Designing a minibinder against a bacterial pathogenicity locus protein

The target is a bacterial protein annotated as "Pathogenicity locus", or possibly one domain of it.

Target sequence: MVQSTTTFETIPGIGPNLAQDLQELGFTEASELRGQDPERMFEDLCQLRGQRVDRCVLYAFRCAVYFVSNESHEAELLRWWNWKDRAL

Starting 90-residue minibinder: MSKALKILYKTLDIVKKNGVKENRKYFISEGMTEKDLKFLSDKKLKQIENPIKQKISFLEGNGPSEAELDQLAEEHPDMWLDVIRDVLNE

In silico complex, binder last:
Amino acid sequence: MVQSTTTFETIPGIGPNLAQDLQELGFTEASELRGQDPERMFEDLCQLRGQRVDRCVLYAFRCAVYFVSNESHEAELLRWWNWKDRAL
Amino acid sequence: MSKALKILYKTLDIVKKNGVKENRKYFISEGMTEKDLKFLSDKKLKQIENPIKQKISFLEGNGPSEAELDQLAEEHPDMWLDVIRDVLNE
């Protein structure tokens, strides 16, 4: 069954491809990212694909978990590329 | 098309069509160093293709606006080269 990915696409840095990735990791709602470990999510995705995944996906996962986990946000931290050298 | 995507598509084309000598010249012209390219080989060139395709797919499919892609290129002009450096140093 293919679910709509638009629920995740409201998250900064999550477009159609990453929304599909999140569904394949077992997430059904954006709220389920609260408290998740982006490094673990990235490792799980690499394992699911059987190969390495572009590290920009990790940066986007960091941004997404930050977004969902906080009620207010700094504008710079909503830009996924700023999570290259920043972890949660 | 953003500058970053133009560079990635060009790089993919050059990697697919050329050997070590031409690619070394191209990578140096793009700012990579002799140290970065120490392990460049025909085997490594074939290994670079898929990571470049994956970065293109990420940038095109993740939904950054054209303005965001332009800002990314200004703030991190060498970001696409990291994927090449990673393959060459693994």

The site draws on three stretches of the target: a loop and helix from Gly13 to Leu18, a mixed polar and hydrophobic segment from Gln51 to Ala60, and the surroundings of Trp80 and Trp81. All structures and binding changes here are computed, and none is confirmed by measurement. Each mutant is built on the best design so far and compared with it, and edits always refer to the binder.

The first mutant combines N50D and Q54M. Binder Asn50 has no stable partner, while Gln54 hydrogen-bonds to the backbone of target Arg52. Predicted binding stays about level. Asp50 is still unengaged and Met54 rests against target Gln51, perhaps trading one modest contact for another.

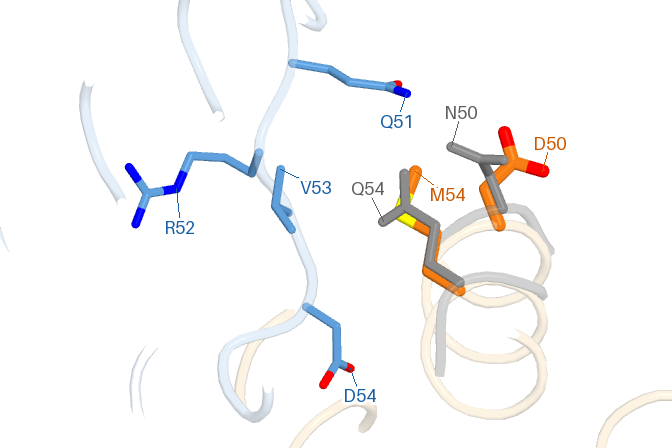
Q54M and N50D with target Gln51, Arg52, Val53 and Asp54, showing old side chains in gray, new ones in orange and target residues in blue. Only one of the repeated predictions is pictured each time, with dashes for its possible hydrogen bonds; the description keeps to bonds found in a majority of the models.

F58L shrinks a phenylalanine lying against target Leu18, Cys56, Val57 and Trp80. What it produces is weaker predicted binding. Leucine keeps the first three and adds target Asp54 but misses Trp80, suggesting that this hydrophobic patch needs the larger ring.

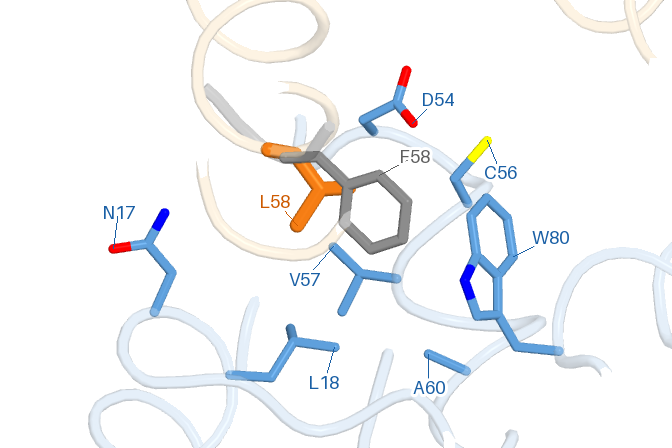
F58L with target Leu18, Asp54, Cys56, Val57 and Trp80.

K55R replaces a lysine that leans on target Asp54 and forms a salt bridge with it. All told, this mutant is predicted to bind more strongly, and it is carried forward. Arginine keeps the bridge, adds a backbone hydrogen bond to Asp54 and reaches target Cys56. Its broader charged tip probably covers this spot better.

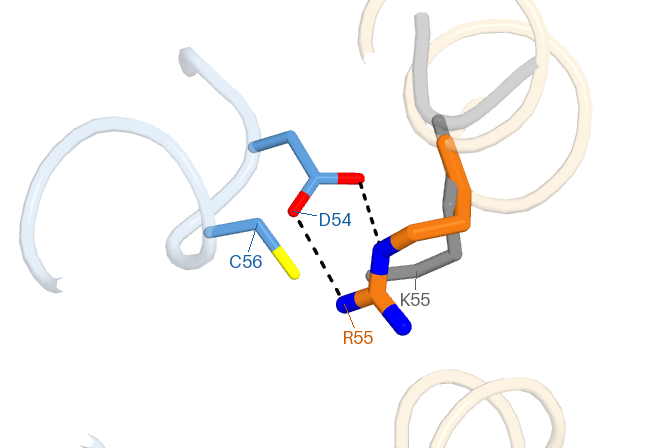
K55R with target Asp54 and Cys56.

Q54S and G61N alter residues that hydrogen-bond to the backbone at target Arg52 and Asn17, respectively. The computed direction is flat. Ser54 only grazes target Asp54, and Asn61 brushes target Pro16 and Asn17. A bond from binder Asn62 to the backbone of target Gly13 may compensate.

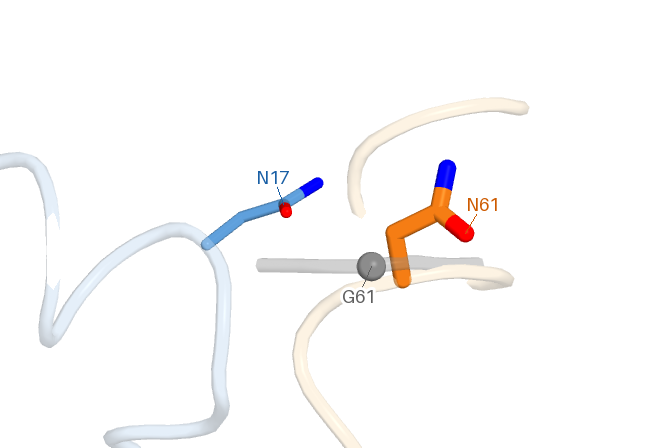
G61N with target Asn17.

F58E and M79E put acids in place of Phe58, now against target Cys56, Val57, Ala60 and Trp80, and Met79, against target Tyr59, Trp81 and Lys84. What they produce is much weaker predicted binding, with no reliable binding arrangement. Burying charge in hydrophobic contacts is a likely cause, though the two edits cannot be separated.

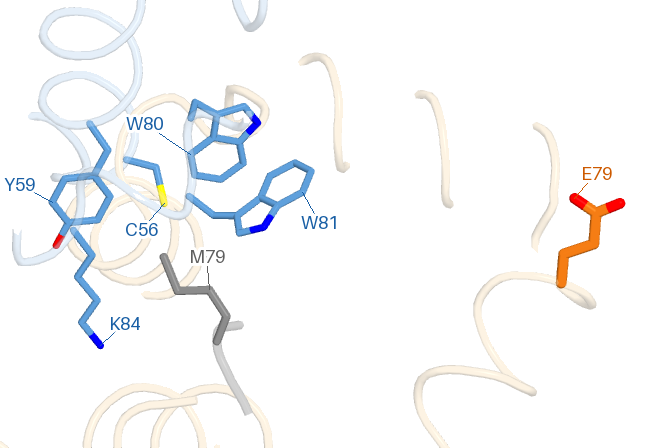
M79E, laid onto the earlier design's pose, with target Tyr59, Trp81 and Lys84.

Next come N62T and Q71E. Binder Asn62 touches target Asn17 and bonds to the backbone of Leu18, while binder Gln71 lies on target Arg79 and Trp81. Overall, the mutant is expected to bind no differently. Thr62 only skims target Gly13 and Trp80, but Glu71 forms a salt bridge with target Arg79, possibly offsetting the loss.

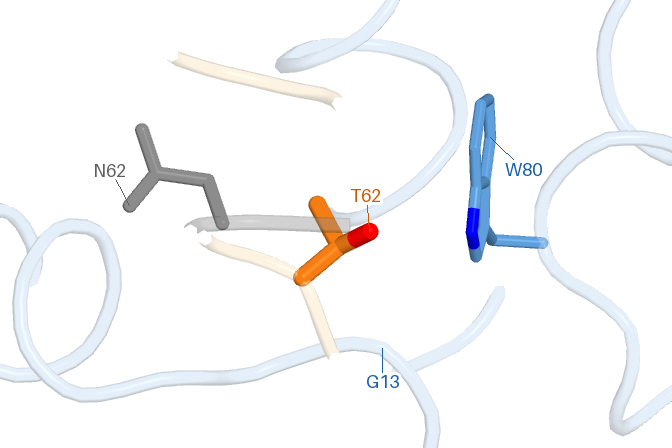
N62T with target Gly13 and Trp80, the old binder laid onto the new pose.

R55M and L72P replace the arginine on target Asp54 and Cys56 and a leucine on target Trp80 and Trp81. Predicted binding drops steeply, and the binder can no longer be placed with confidence. Methionine cannot form the salt bridge and proline tends to break helices, so either could be responsible.

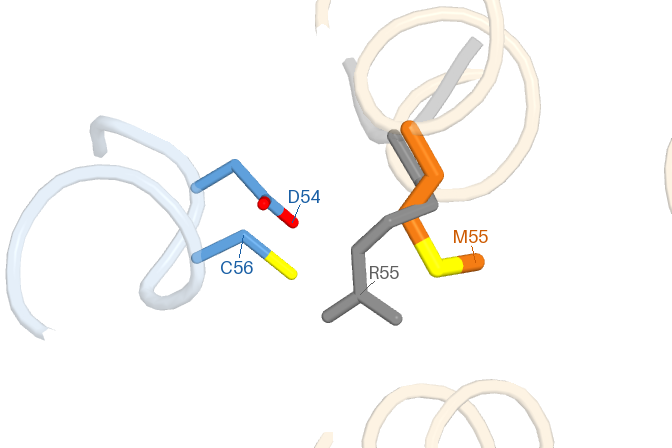
R55M with target Asp54 and Cys56.

E75K reverses the charge of a glutamate that pairs with target Arg79 and hydrogen-bonds to Trp81. What results is essentially unaltered predicted binding. The lysine finds no lasting partner, and binder Gln71 also leaves those two target residues, so these contacts seem dispensable here.

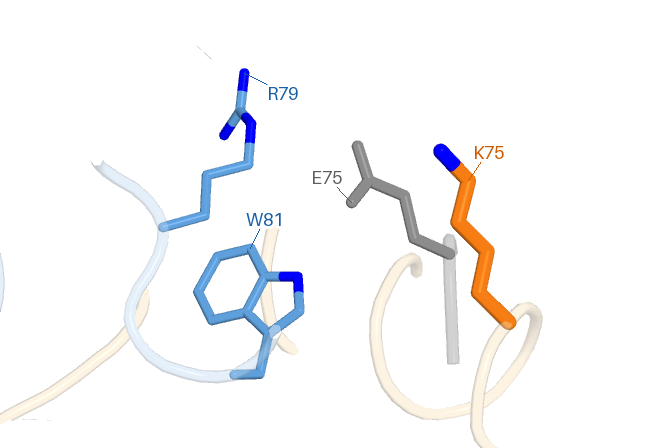
E75K with target Arg79 and Trp81.

E68F puts a ring where a glutamate lies against target Trp81. On balance, the mutant is modelled as binding more weakly. Phe68 makes no stable contact, and binder Gln71 loses target Arg79 and Trp81. That same loss is tolerated with E75K, so the contacts do not fully explain the decline.

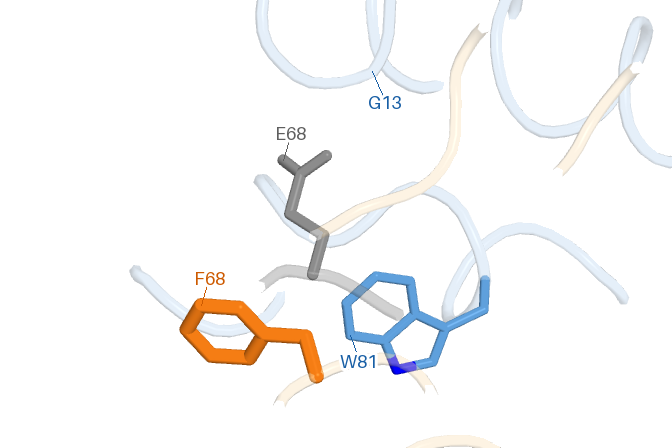
E68F with target Gly13 and Trp81.

R55K and N62T change the arginine on target Asp54 and Cys56 and the asparagine on target Asn17 and Leu18. The predicted direction is downward. Lysine keeps the salt bridge but gives up Cys56 and the backbone bond. Thr62 stays against Asn17 and Leu18, with a main-chain bond to target Gly15. Undoing K55R plausibly accounts for some of the drop.

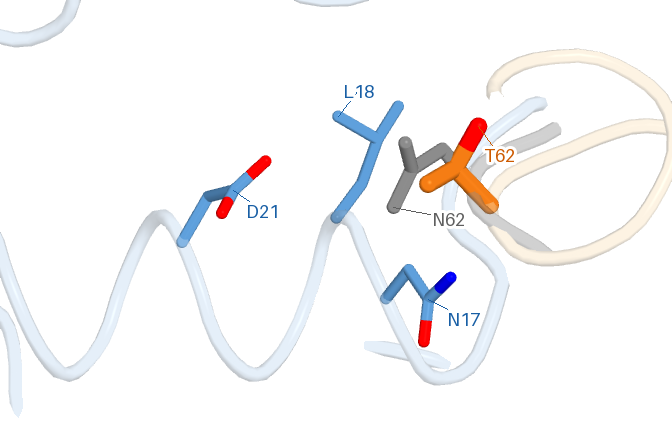
N62T with target Asn17, Leu18 and Asp21.

P64Y and E75T replace a loop proline touching target Trp80 and the glutamate engaging target Arg79 and Trp81. What they produce is much tighter predicted binding, and both are carried forward. Tyr64 lies against target Gly13 and Trp80 and hydrogen-bonds to the Gly13 backbone, while Thr75 hardly reaches Trp81. Binder Asn62 and Gln71 gain bonds to target Asn17 and Arg79, respectively. Tyrosine, with both a ring and a hydroxyl, looks the likelier contributor, but it is never tested alone.

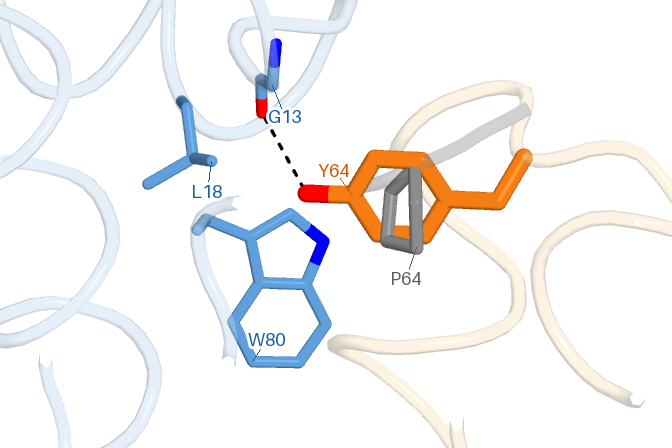
P64Y with target Gly13, Leu18 and Trp80.

S57H enlarges a serine that just brushes target Asn17. All told, the mutant is predicted to bind about as well. Histidine hydrogen-bonds to Asn17, which may gain little over bonding to water.

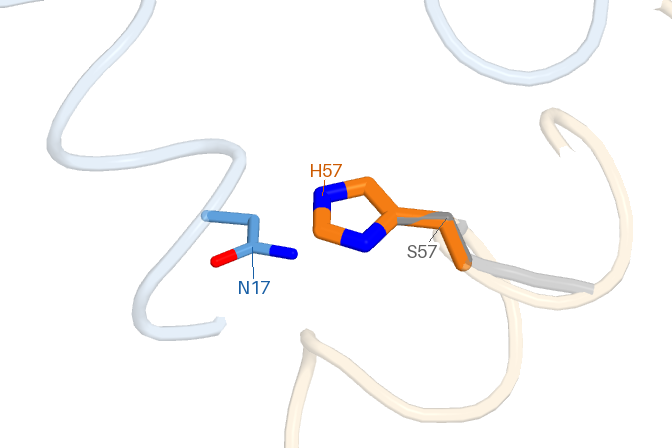
S57H with target Asn17.

N62I replaces an asparagine now bonded to the backbone of target Gly15, Asn17 and Leu18. Computed binding falls sharply. Isoleucine contacts target Gly13 and Trp80 and has a main-chain bond to Gly15, but its side chain cannot hydrogen-bond. Binder Tyr64 also loses its bond to Gly13. This stretch of target backbone apparently needs a polar partner.

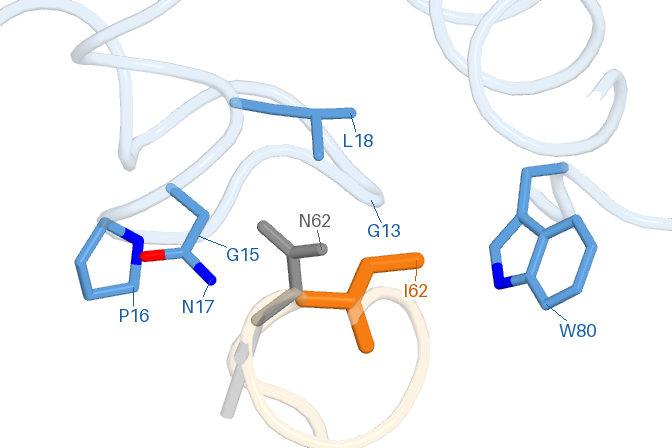
N62I with target Gly13, Gly15, Asn17, Leu18 and Trp80.

G61D and T75M alter a glycine bonded backbone to backbone with target Asn17 and a threonine grazing target Trp81. What follows is weaker predicted binding. Asp61 keeps the bond and leans on Asn17, while Met75 only skims target Glu76, Trp81 and Asn82. Binder Asn62 loses its bond to target Gly15, hinting at a disturbed loop, although either edit could be the cause.

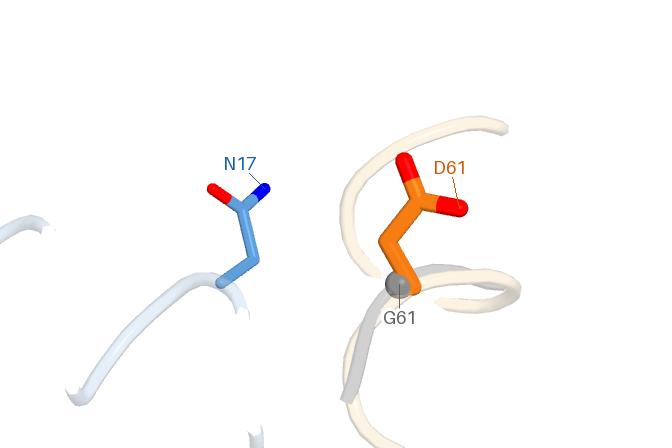
G61D with target Asn17.

L72Y enlarges the leucine on target Trp80 and Trp81. Overall, the mutant is expected to bind no differently. Tyrosine covers the same two rings, suggesting that either bulky, helix-compatible side chain will serve.

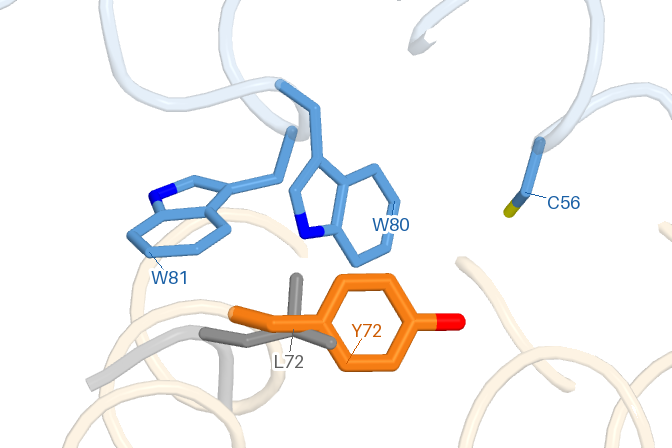
L72Y with target Cys56, Trp80 and Trp81.

F58D and H76N replace the ring on target Leu18, Cys56, Val57 and Trp80 and a histidine against target Trp81. The predicted direction is strongly downward. Asp58 loses the hydrophobic contacts and sits near the like charge of target Asp54, while Asn76 scarcely meets Trp81. The other edits at position 58 make it the main suspect, though H76N may contribute.

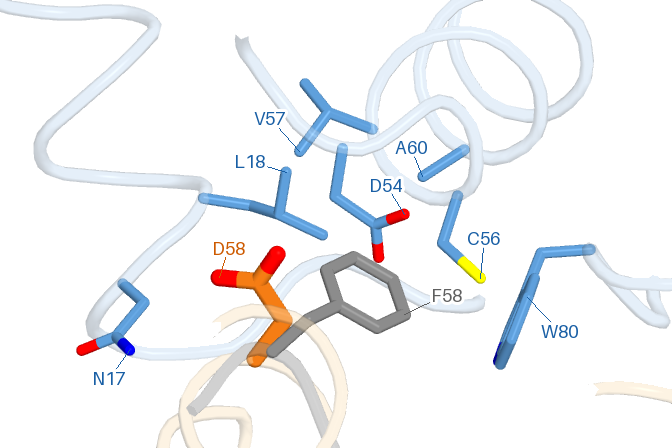
F58D with target Leu18, Asp54, Cys56, Val57 and Trp80.

P51R and T75E change a helical proline touching target Arg52 and the threonine grazing target Trp81. What they produce is tighter predicted binding, and both are kept. Binder Arg51 lies along target Arg52 and Asp54, and the restored Glu75 hydrogen-bonds to Trp81 despite the nearby target Glu76. Binder Asn50 and Gln54 gain bonds to target Gln51 and the Asp54 backbone, respectively. Removing proline may let the helix settle against the target, but neither edit is isolated.

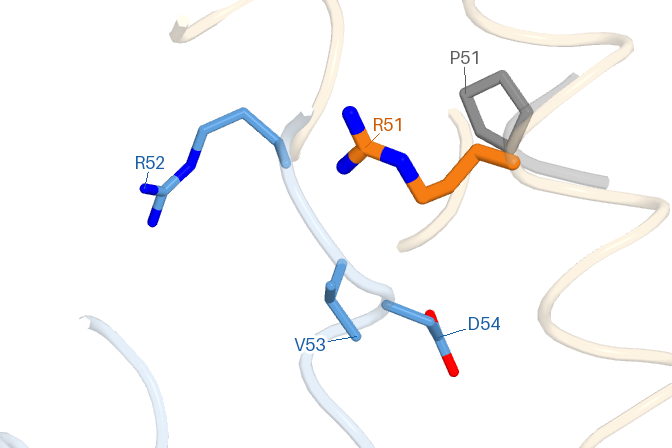
P51R with target Arg52, Val53 and Asp54.

That mutant is the best overall. It differs from the start by P51R, K55R and P64Y, and is predicted to bind far more strongly, with a confidently modelled interface.

Final sequence: MSKALKILYKTLDIVKKNGVKENRKYFISEGMTEKDLKFLSDKKLKQIENRIKQRISFLEGNGYSEAELDQLAEEHPDMWLDVIRDVLNE

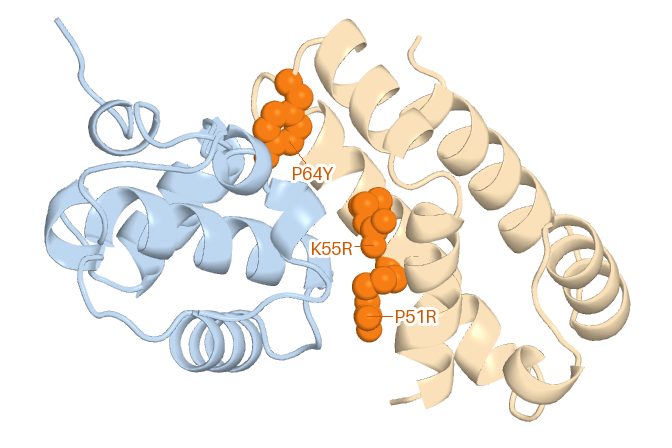
The final complex, with the target in pale blue, the binder in pale orange and side chains that differ from the start as orange spheres.

The predictions favor a binder with phenylalanine at 58 on the hydrophobic patch around target Cys56, Val57 and Trp80, asparagine at 62 to bond with the target backbone from Gly15 to Leu18, and arginine at 55 against target Asp54. Tyrosine at binder position 64 and arginine at 51 are also favored, on the evidence of paired edits. Leucine or tyrosine at 72 suits the two target tryptophans, while binder positions 54, 57 and 75 appear more forgiving. The predictions argue against a smaller or acidic residue at 58, isoleucine at 62 and phenylalanine at 68, and, less certainly, against proline at 72, an acid at 61 or 79, or losing the positive charge at 55.